Scientist: A tyrosine on a strand of the transcriptional regulatory protein DegU marks this site, beside a helix with both nonpolar and charged side chains.

The target sequence is: MKPMNIWIVEDDAGYRRNLRASLELEDQVDVGRVFPACSEFFEALASEASPDVVLMDLGLPGMSGVEAIRKLSRIAPKVAVMVLTVFKEKEKVAAALKAGASGYLLKESDGPEIVQGLREVFADDLSPAVA

The starting minibinder is: SREEEARRLVGLLEDLKALFEERRVPERAYLDVSVDLLRSLRRVHPPIFEEFRRRYPGSPSFREVFRRVQ

A model of the two together, with the target as the first chain:
């Protein structure tokens, strides 16, 4: 089966680099694009083939992650959103789920933990082929 | 204020319950987030927490959430 195509929106350059490196070790996912801001993400979305899933930090400067999810639900409803969060942001996660996010992932997670989180939400997309 | 925060938390909990019942969020995300919100509600405003708990005593959607908060 094809790897899940993932884009990442995260303003912290160190975390963004480490997250990409961790996921590039995982055969079940393919990191297509990474962005420091929602504006760059939406520009790319308008001009390129869409990802299967966006990993989106809720703590972005400028446009709130919740507002971005709401916009994405309108303009590209087939693109799923997984929220990147720390433990203390669960109120923001609840708002993101209401806005259309499919689930969340902890920023403390390593690559295998992120893949497991994606499998729990998108089992059909990451499941082994059934004969 | 604490009451305003508590009422916002109640609103979020009720919204998550509806989304879960509509199959629009996975069970794990629903449970994890709802448990955290409910613990925050109890911390922030115990009287409103007790009112919320009385409203949903046997709800299947909240049964596991309340169990985890004990």
């Amino acid at each position: 089966m094809k790897p899940m195509n993932i884009w990442i929106v995260e303003d912290d350059a160190g975390y963004r680099r480490n997250l990409r490196a961790s996921l590039e070790l995982e055969d079940q996912v393919d990191v297509g694009r990474v962005f420091p801001a929602c504006s760059e993400f939406f520009e790319a979305l308008a001009s390129e083939a869409s990802p299967d899933v966006v990993l989106m930090d809720l703590g972005l400067p400028g446009m709130s992650g919740v507002e971005a999810i709401r916009k994405l639900s309108r303009i590209a409803p087939k693109v799923a959103v997984m929220v990147l969060t720390v433990f203390k942001e669960k109120e923001k996660v609840a708002a993101a789920l209401k806005a259309g996010a499919s689930g969340y992932l902890l920023k403390e997670s390593d690559g295998p933990e992120i893949v497991q989180g994606l499998r729990e939400v998108f089992a059909d997309d990451l499941s082994p082929a059934v004969a | 204020s604490r009451e305003e925060e508590a009422r916002r938390l109640v609103g979020l909990l009720e919204d998550l319950k509806a989304l879960f019942e509509e199959r629009r969020v996975p069970e794990r995300a629903y449970l994890d987030v709802s448990v955290d919100l409910l613990r925050s509600l109890r911390r922030v405003h115990p009287p409103i927490f007790e009112e919320f708990r009385r409203r949903y005593p046997g709800s299947p959607s909240f049964r596991e959430v309340f169990r985890r908060v004990q």

How do they meet?

Colleague: All structures and outcomes here are computed, not measured, so real binding may differ. The binder's first helix lies along the target's Glu91, Ala94, Leu97 and Lys98, while its second reaches Lys90, Val93 and Tyr104. Each step edits the parent sequence, the best design so far.

Scientist: What does L16Y do in the first helix?

Colleague: It ranks worse. Binder Leu16 rests against target Ala94 and Leu97, and with tyrosine no reliable binding arrangement emerges. A large ring with a polar tip may fit this nonpolar patch poorly.

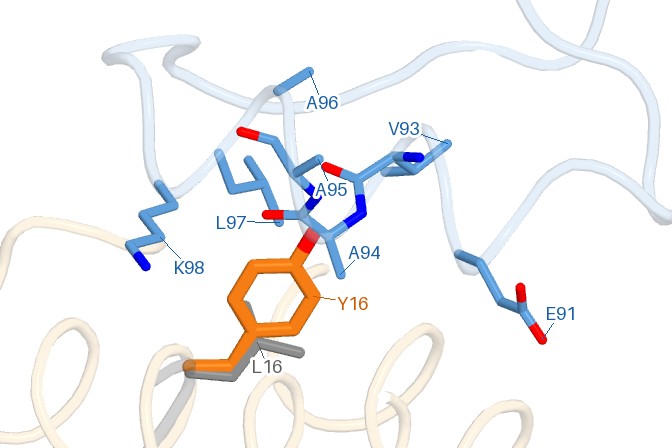
L16Y overlaid on the parent's pose near target Ala94 and Leu97, with the old side chain gray, the new one orange and target residues blue. In every panel, a dashed line is a polar contact in that particular model; some don't hold up in repeat predictions, and the text doesn't count them.

Scientist: And D32E, in the second helix?

Colleague: It ranks about the same, so the parent stays. Both acids hydrogen-bond to target Tyr104, and the extra methylene seems to add little.

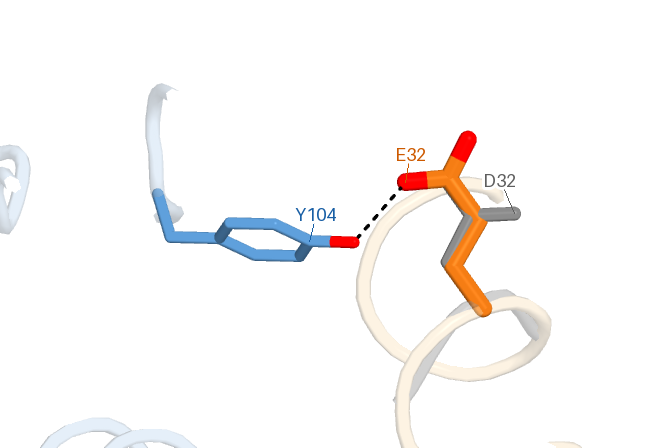
D32E beside target Tyr104.

Scientist: What about a ring there, D32F?

Colleague: Again the ranking is essentially unchanged. Phenylalanine trades the hydrogen bond for packing against target Phe87, Lys90 and Tyr104, while binder Leu9 loses touch with target Glu91. These changes may cancel out.

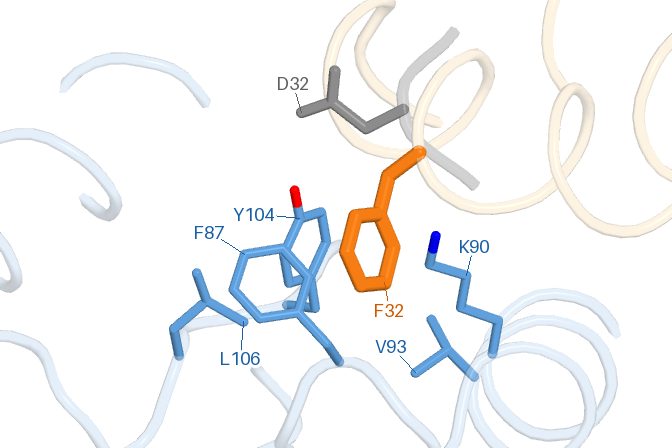
D32F with target Phe87, Lys90 and Tyr104.

Scientist: And D32M?

Colleague: That is a predicted loss, and the binder's placement becomes uncertain. Methionine perhaps offers target Tyr104 neither an acid's hydrogen bond nor a ring's flat surface.

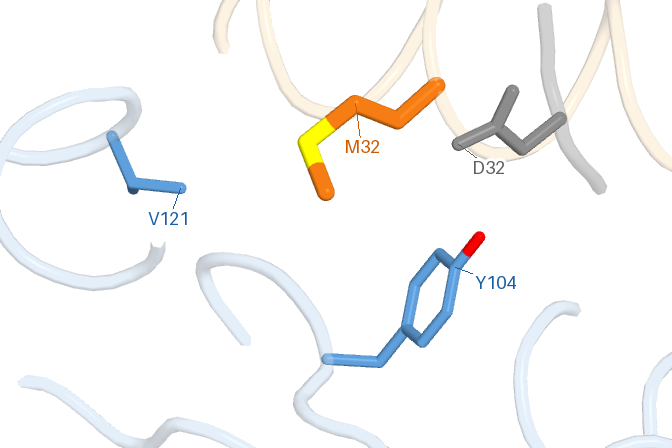
D32M near target Tyr104 and Val121.

Scientist: How does L9F/L12E fare in the first helix?

Colleague: It ranks lower. Both binder leucines touch target Glu91. Phe9 keeps that contact, Glu12 instead forms a salt bridge with target Lys98, and binder Pro26 gains contact with target Ser102. These contacts don't explain the loss or single out either replacement.

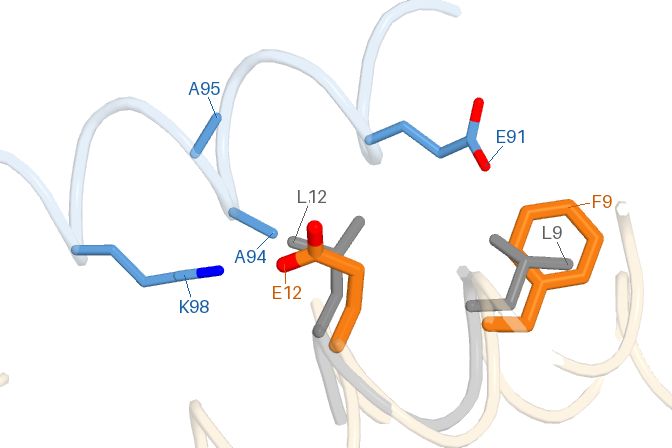
L9F/L12E with target Glu91 and Lys98.

Scientist: What about L37Y, in the second helix?

Colleague: It is a poorer predicted binder. Binder Leu37 leans on target Glu91, and the variant has no dependable placement, possibly because tyrosine crowds the target helix.

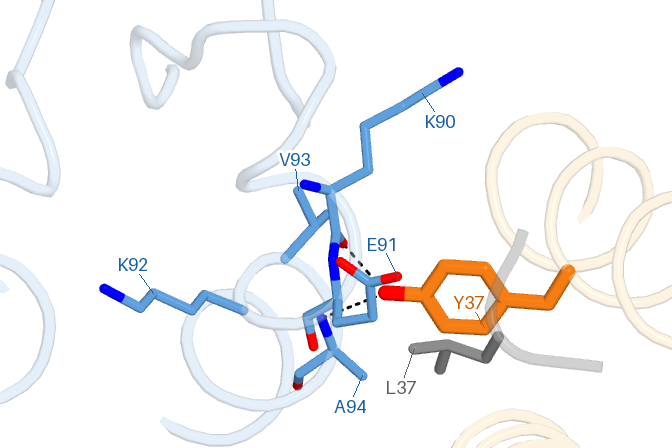
L37Y near target Lys90 and Glu91.

Scientist: And L9F alone?

Colleague: It ranks far worse. Binder Leu9 touches target Glu91, but with phenylalanine the complex is no longer well defined. Since L9F/L12E loses less, the binder's Glu12 may partly offset an awkward ring.

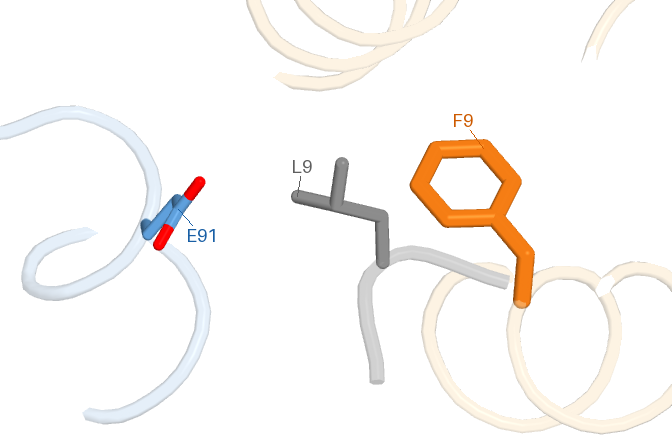
L9F overlaid on the parent's pose beside target Glu91.

Scientist: What does L16G do?

Colleague: It brings a large predicted loss, with no trustworthy pose. Glycine removes the side chain covering target Ala94 and Leu97, and may also loosen the binder's helix.

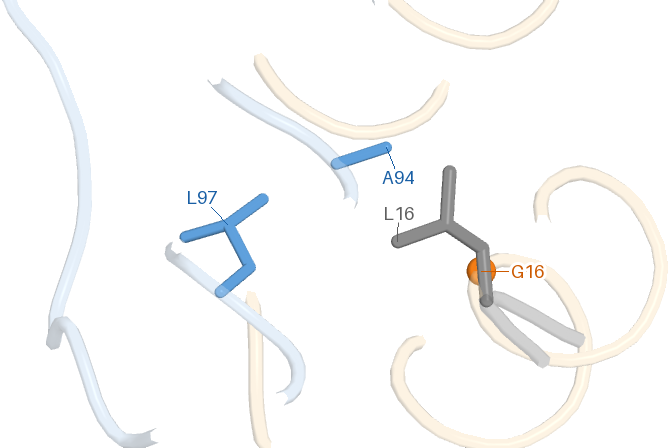
L16G opposite target Ala94 and Leu97.

Scientist: How about D15K/L19F, in the same helix?

Colleague: The pair is predicted to weaken binding greatly. Binder Asp15 and Leu19 both touch target Lys98, and Asp15 forms a salt bridge with it. The variant cannot be placed reliably. Repulsion between lysines is plausible, but the ring could contribute too.

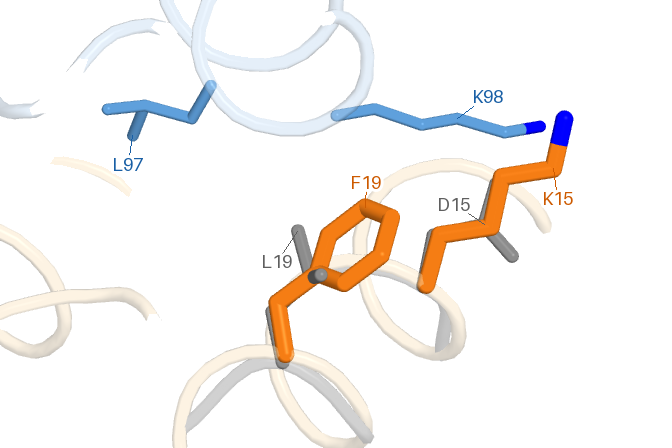
D15K/L19F overlaid on the parent's pose near target Leu97 and Lys98.

Scientist: And L16M/V33W, one in each helix?

Colleague: It ranks far lower, and its pose is uncertain. Binder Leu16 covers target Ala94 and Leu97, while binder Val33 nestles among target Lys90, Val93, Ala94 and Tyr104. Tryptophan may overfill that space, though this step doesn't separate the replacements.

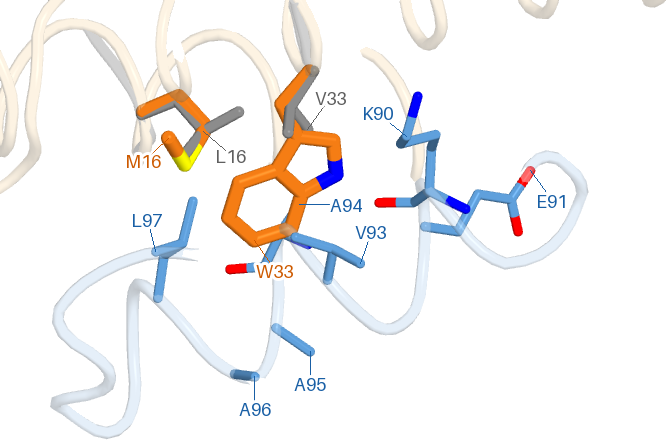
L16M/V33W overlaid on the parent's pose near target Lys90, Val93, Ala94 and Leu97.

Scientist: What happens with L19I/D32E?

Colleague: It ranks better and becomes the parent sequence. Binder residue 19 moves its contact from target Lys98 to Leu97, a natural nonpolar partner for isoleucine. Binder Glu32 retains the hydrogen bond to target Tyr104, and Arg24, in the binder's loop, gains one to the backbone of Lys98. Because D32E alone is neutral, Ile19 probably makes the difference, at least alongside Glu32.

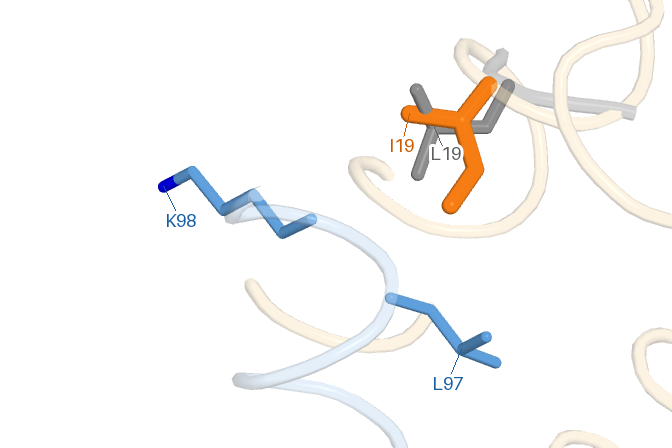
L19I beside target Leu97 and Lys98.

Scientist: What does R24L do to this parent?

Colleague: It causes a large predicted loss, leaving the docking uncertain. Leucine's side chain cannot donate arginine's hydrogen bond to the backbone of target Lys98, which may help anchor the loop.

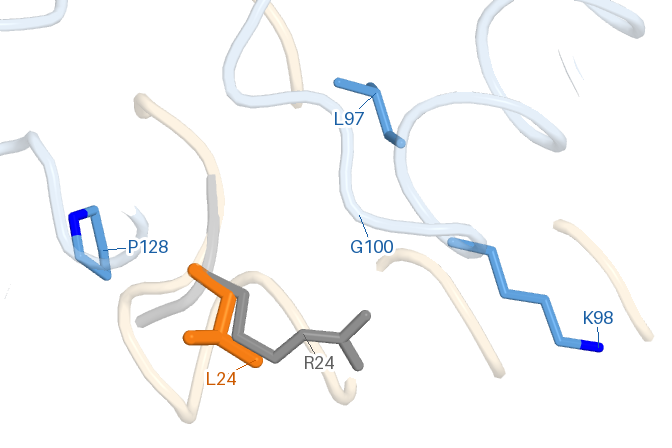
R24L near target Leu97, Lys98 and Gly100.

Scientist: And I19L/L31V?

Colleague: It ranks worse. Binder residue 19 returns from target Leu97 to Lys98, and binder Arg24 loses its hydrogen bond. Residue 31, in the binder's second helix, makes no lasting target contact either way. That supports Ile19, although valine could affect the binder's fold.

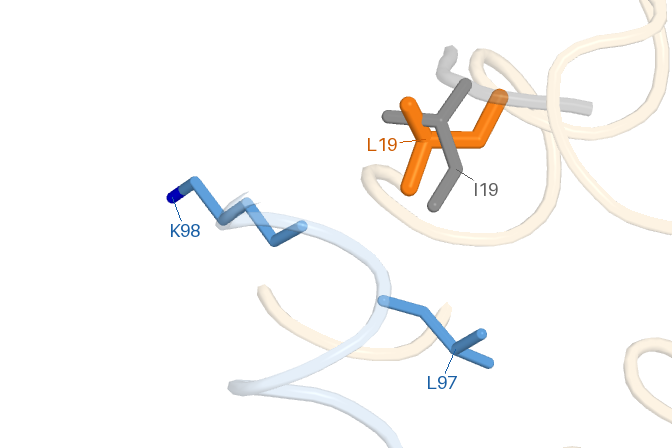
I19L beside target Leu97 and Lys98.

Scientist: What about L16F?

Colleague: It is a far poorer predicted binder. The ring leaves target Leu97 and meets Lys90, Val93, Ala94 and Tyr104 as the pose shifts. The binder's loop gains contacts, but its Leu9 and Asp15 lose their packing against target Glu91 and Lys98. The ring seems to displace the binder, so touching more residues need not mean fitting better.

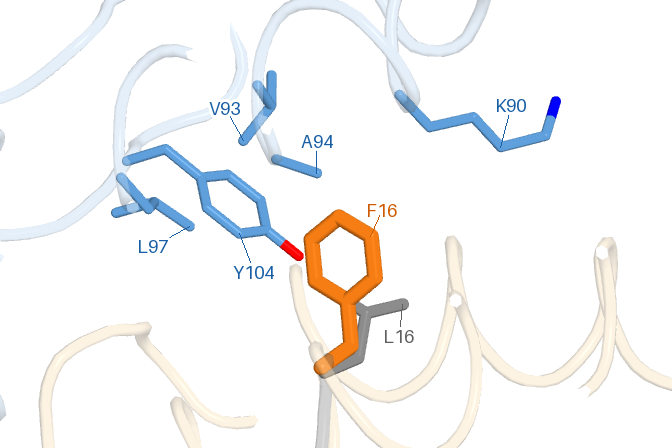
L16F near target Lys90, Val93, Ala94, Leu97 and Tyr104, with the old binder overlaid on the new pose.

Scientist: How does P26T fare in the loop?

Colleague: It gives a large predicted gain and is carried forward. Binder Pro26 only grazes target Ser102 and Val121. Threonine forms a hydrogen bond with Ser102, backbone to backbone, and sits against Glu120 and Val121. Proline lacks a backbone NH, so supplying one plausibly allows this pairing. Binder Arg23 also gains hydrogen bonds to the backbones of target Asp124 and Ser127, and binder Val25 reaches Ser102.

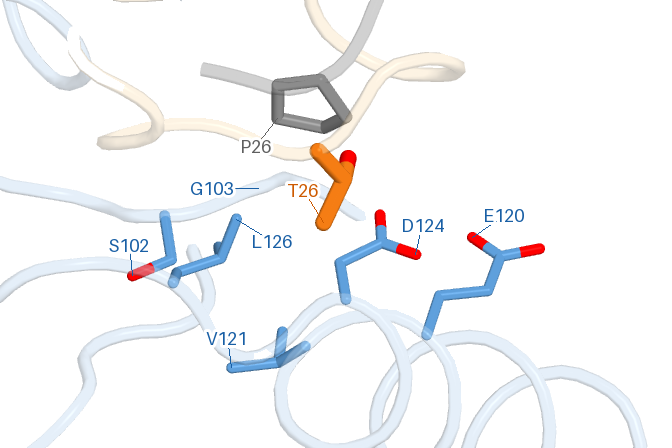
P26T with target Ser102, Glu120 and Val121.

Scientist: And L12W, in the first helix?

Colleague: It ranks higher and joins the parent sequence. Binder Leu12 by now touches target Lys98, whereas tryptophan spans Glu91, Ala94, Ala95 and Lys98 and hydrogen-bonds to Glu91. The small alanines probably leave room for its broad ring. The binder's Arg24, Ala29 and Leu37 gain contacts with target Ser102, Gly103 and Lys90 respectively, though its Arg23 loses the bond to Asp124.

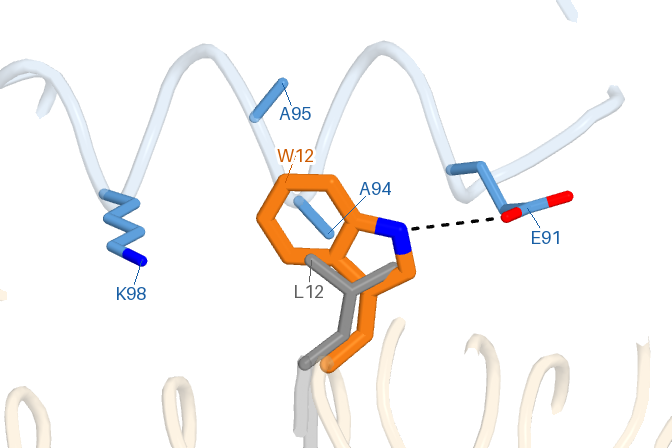
L12W with target Glu91, Ala94, Ala95 and Lys98.

Scientist: What does L16M/R24L do?

Colleague: It ranks far worse. Methionine keeps leucine's contacts with target Ala94 and Leu97. Binder residue 24 loses its hydrogen bonds to target Lys98 and Ser102 and merely brushes the surface, while the second helix sheds some packing. The earlier R24L step points toward the missing arginine, without clearing methionine.

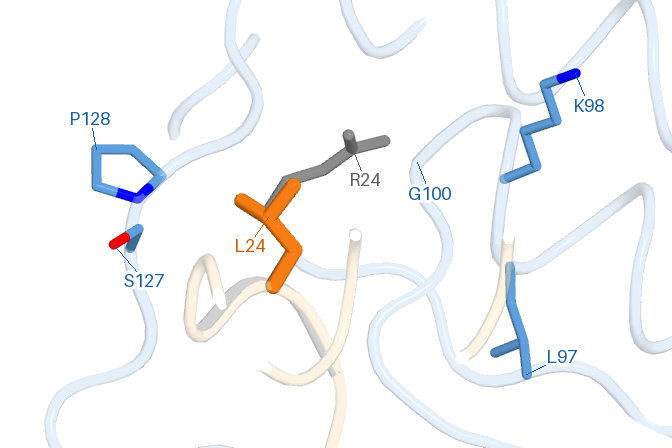
R24L near target Lys98, Gly100 and Ser127.

Scientist: Which design ranks best overall?

Colleague: The one carrying L12W/L19I/P26T/D32E, which ranks far better than the start and has a confidently predicted interface.

Its sequence is: SREEEARRLVGWLEDLKAIFEERRVTERAYLEVSVDLLRSLRRVHPPIFEEFRRRYPGSPSFREVFRRVQ

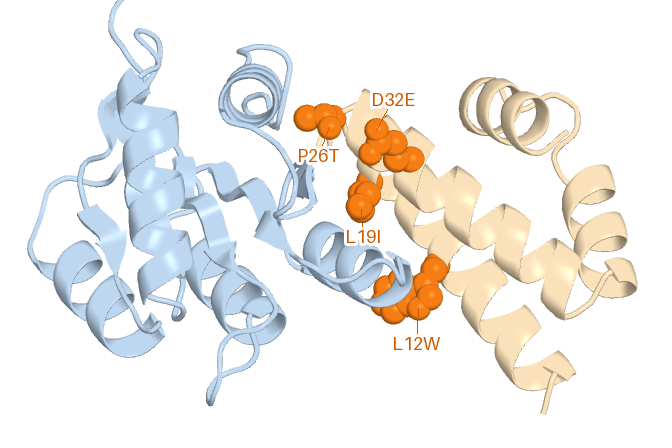
The final complex, with the target pale blue, the binder pale orange and the side chains of L12W/L19I/P26T/D32E as orange spheres.

Scientist: So what does this target want from a binder?

Colleague: In the binder's first helix, the predictions favor a broad Trp12 over the target's alanines, aliphatic Leu16 and Ile19 against target Leu97, and complementary charges, with binder Arg8 and Asp15 facing target Glu91 and Lys98. In the loop, they favor hydrogen bonds to the target's backbone, through Arg24's side chain and Thr26's backbone. The second helix retains compact Val33 and Leu37, with Glu32 meeting target Tyr104, where aspartate or phenylalanine ranks similarly in the starting design.

They disfavor rings or glycine at binder position 16, phenylalanine at 9, leucine at 24, methionine at 32 and tyrosine at 37. Lysine at 15 and tryptophan at 33 are also suspect, though each appears only alongside another replacement.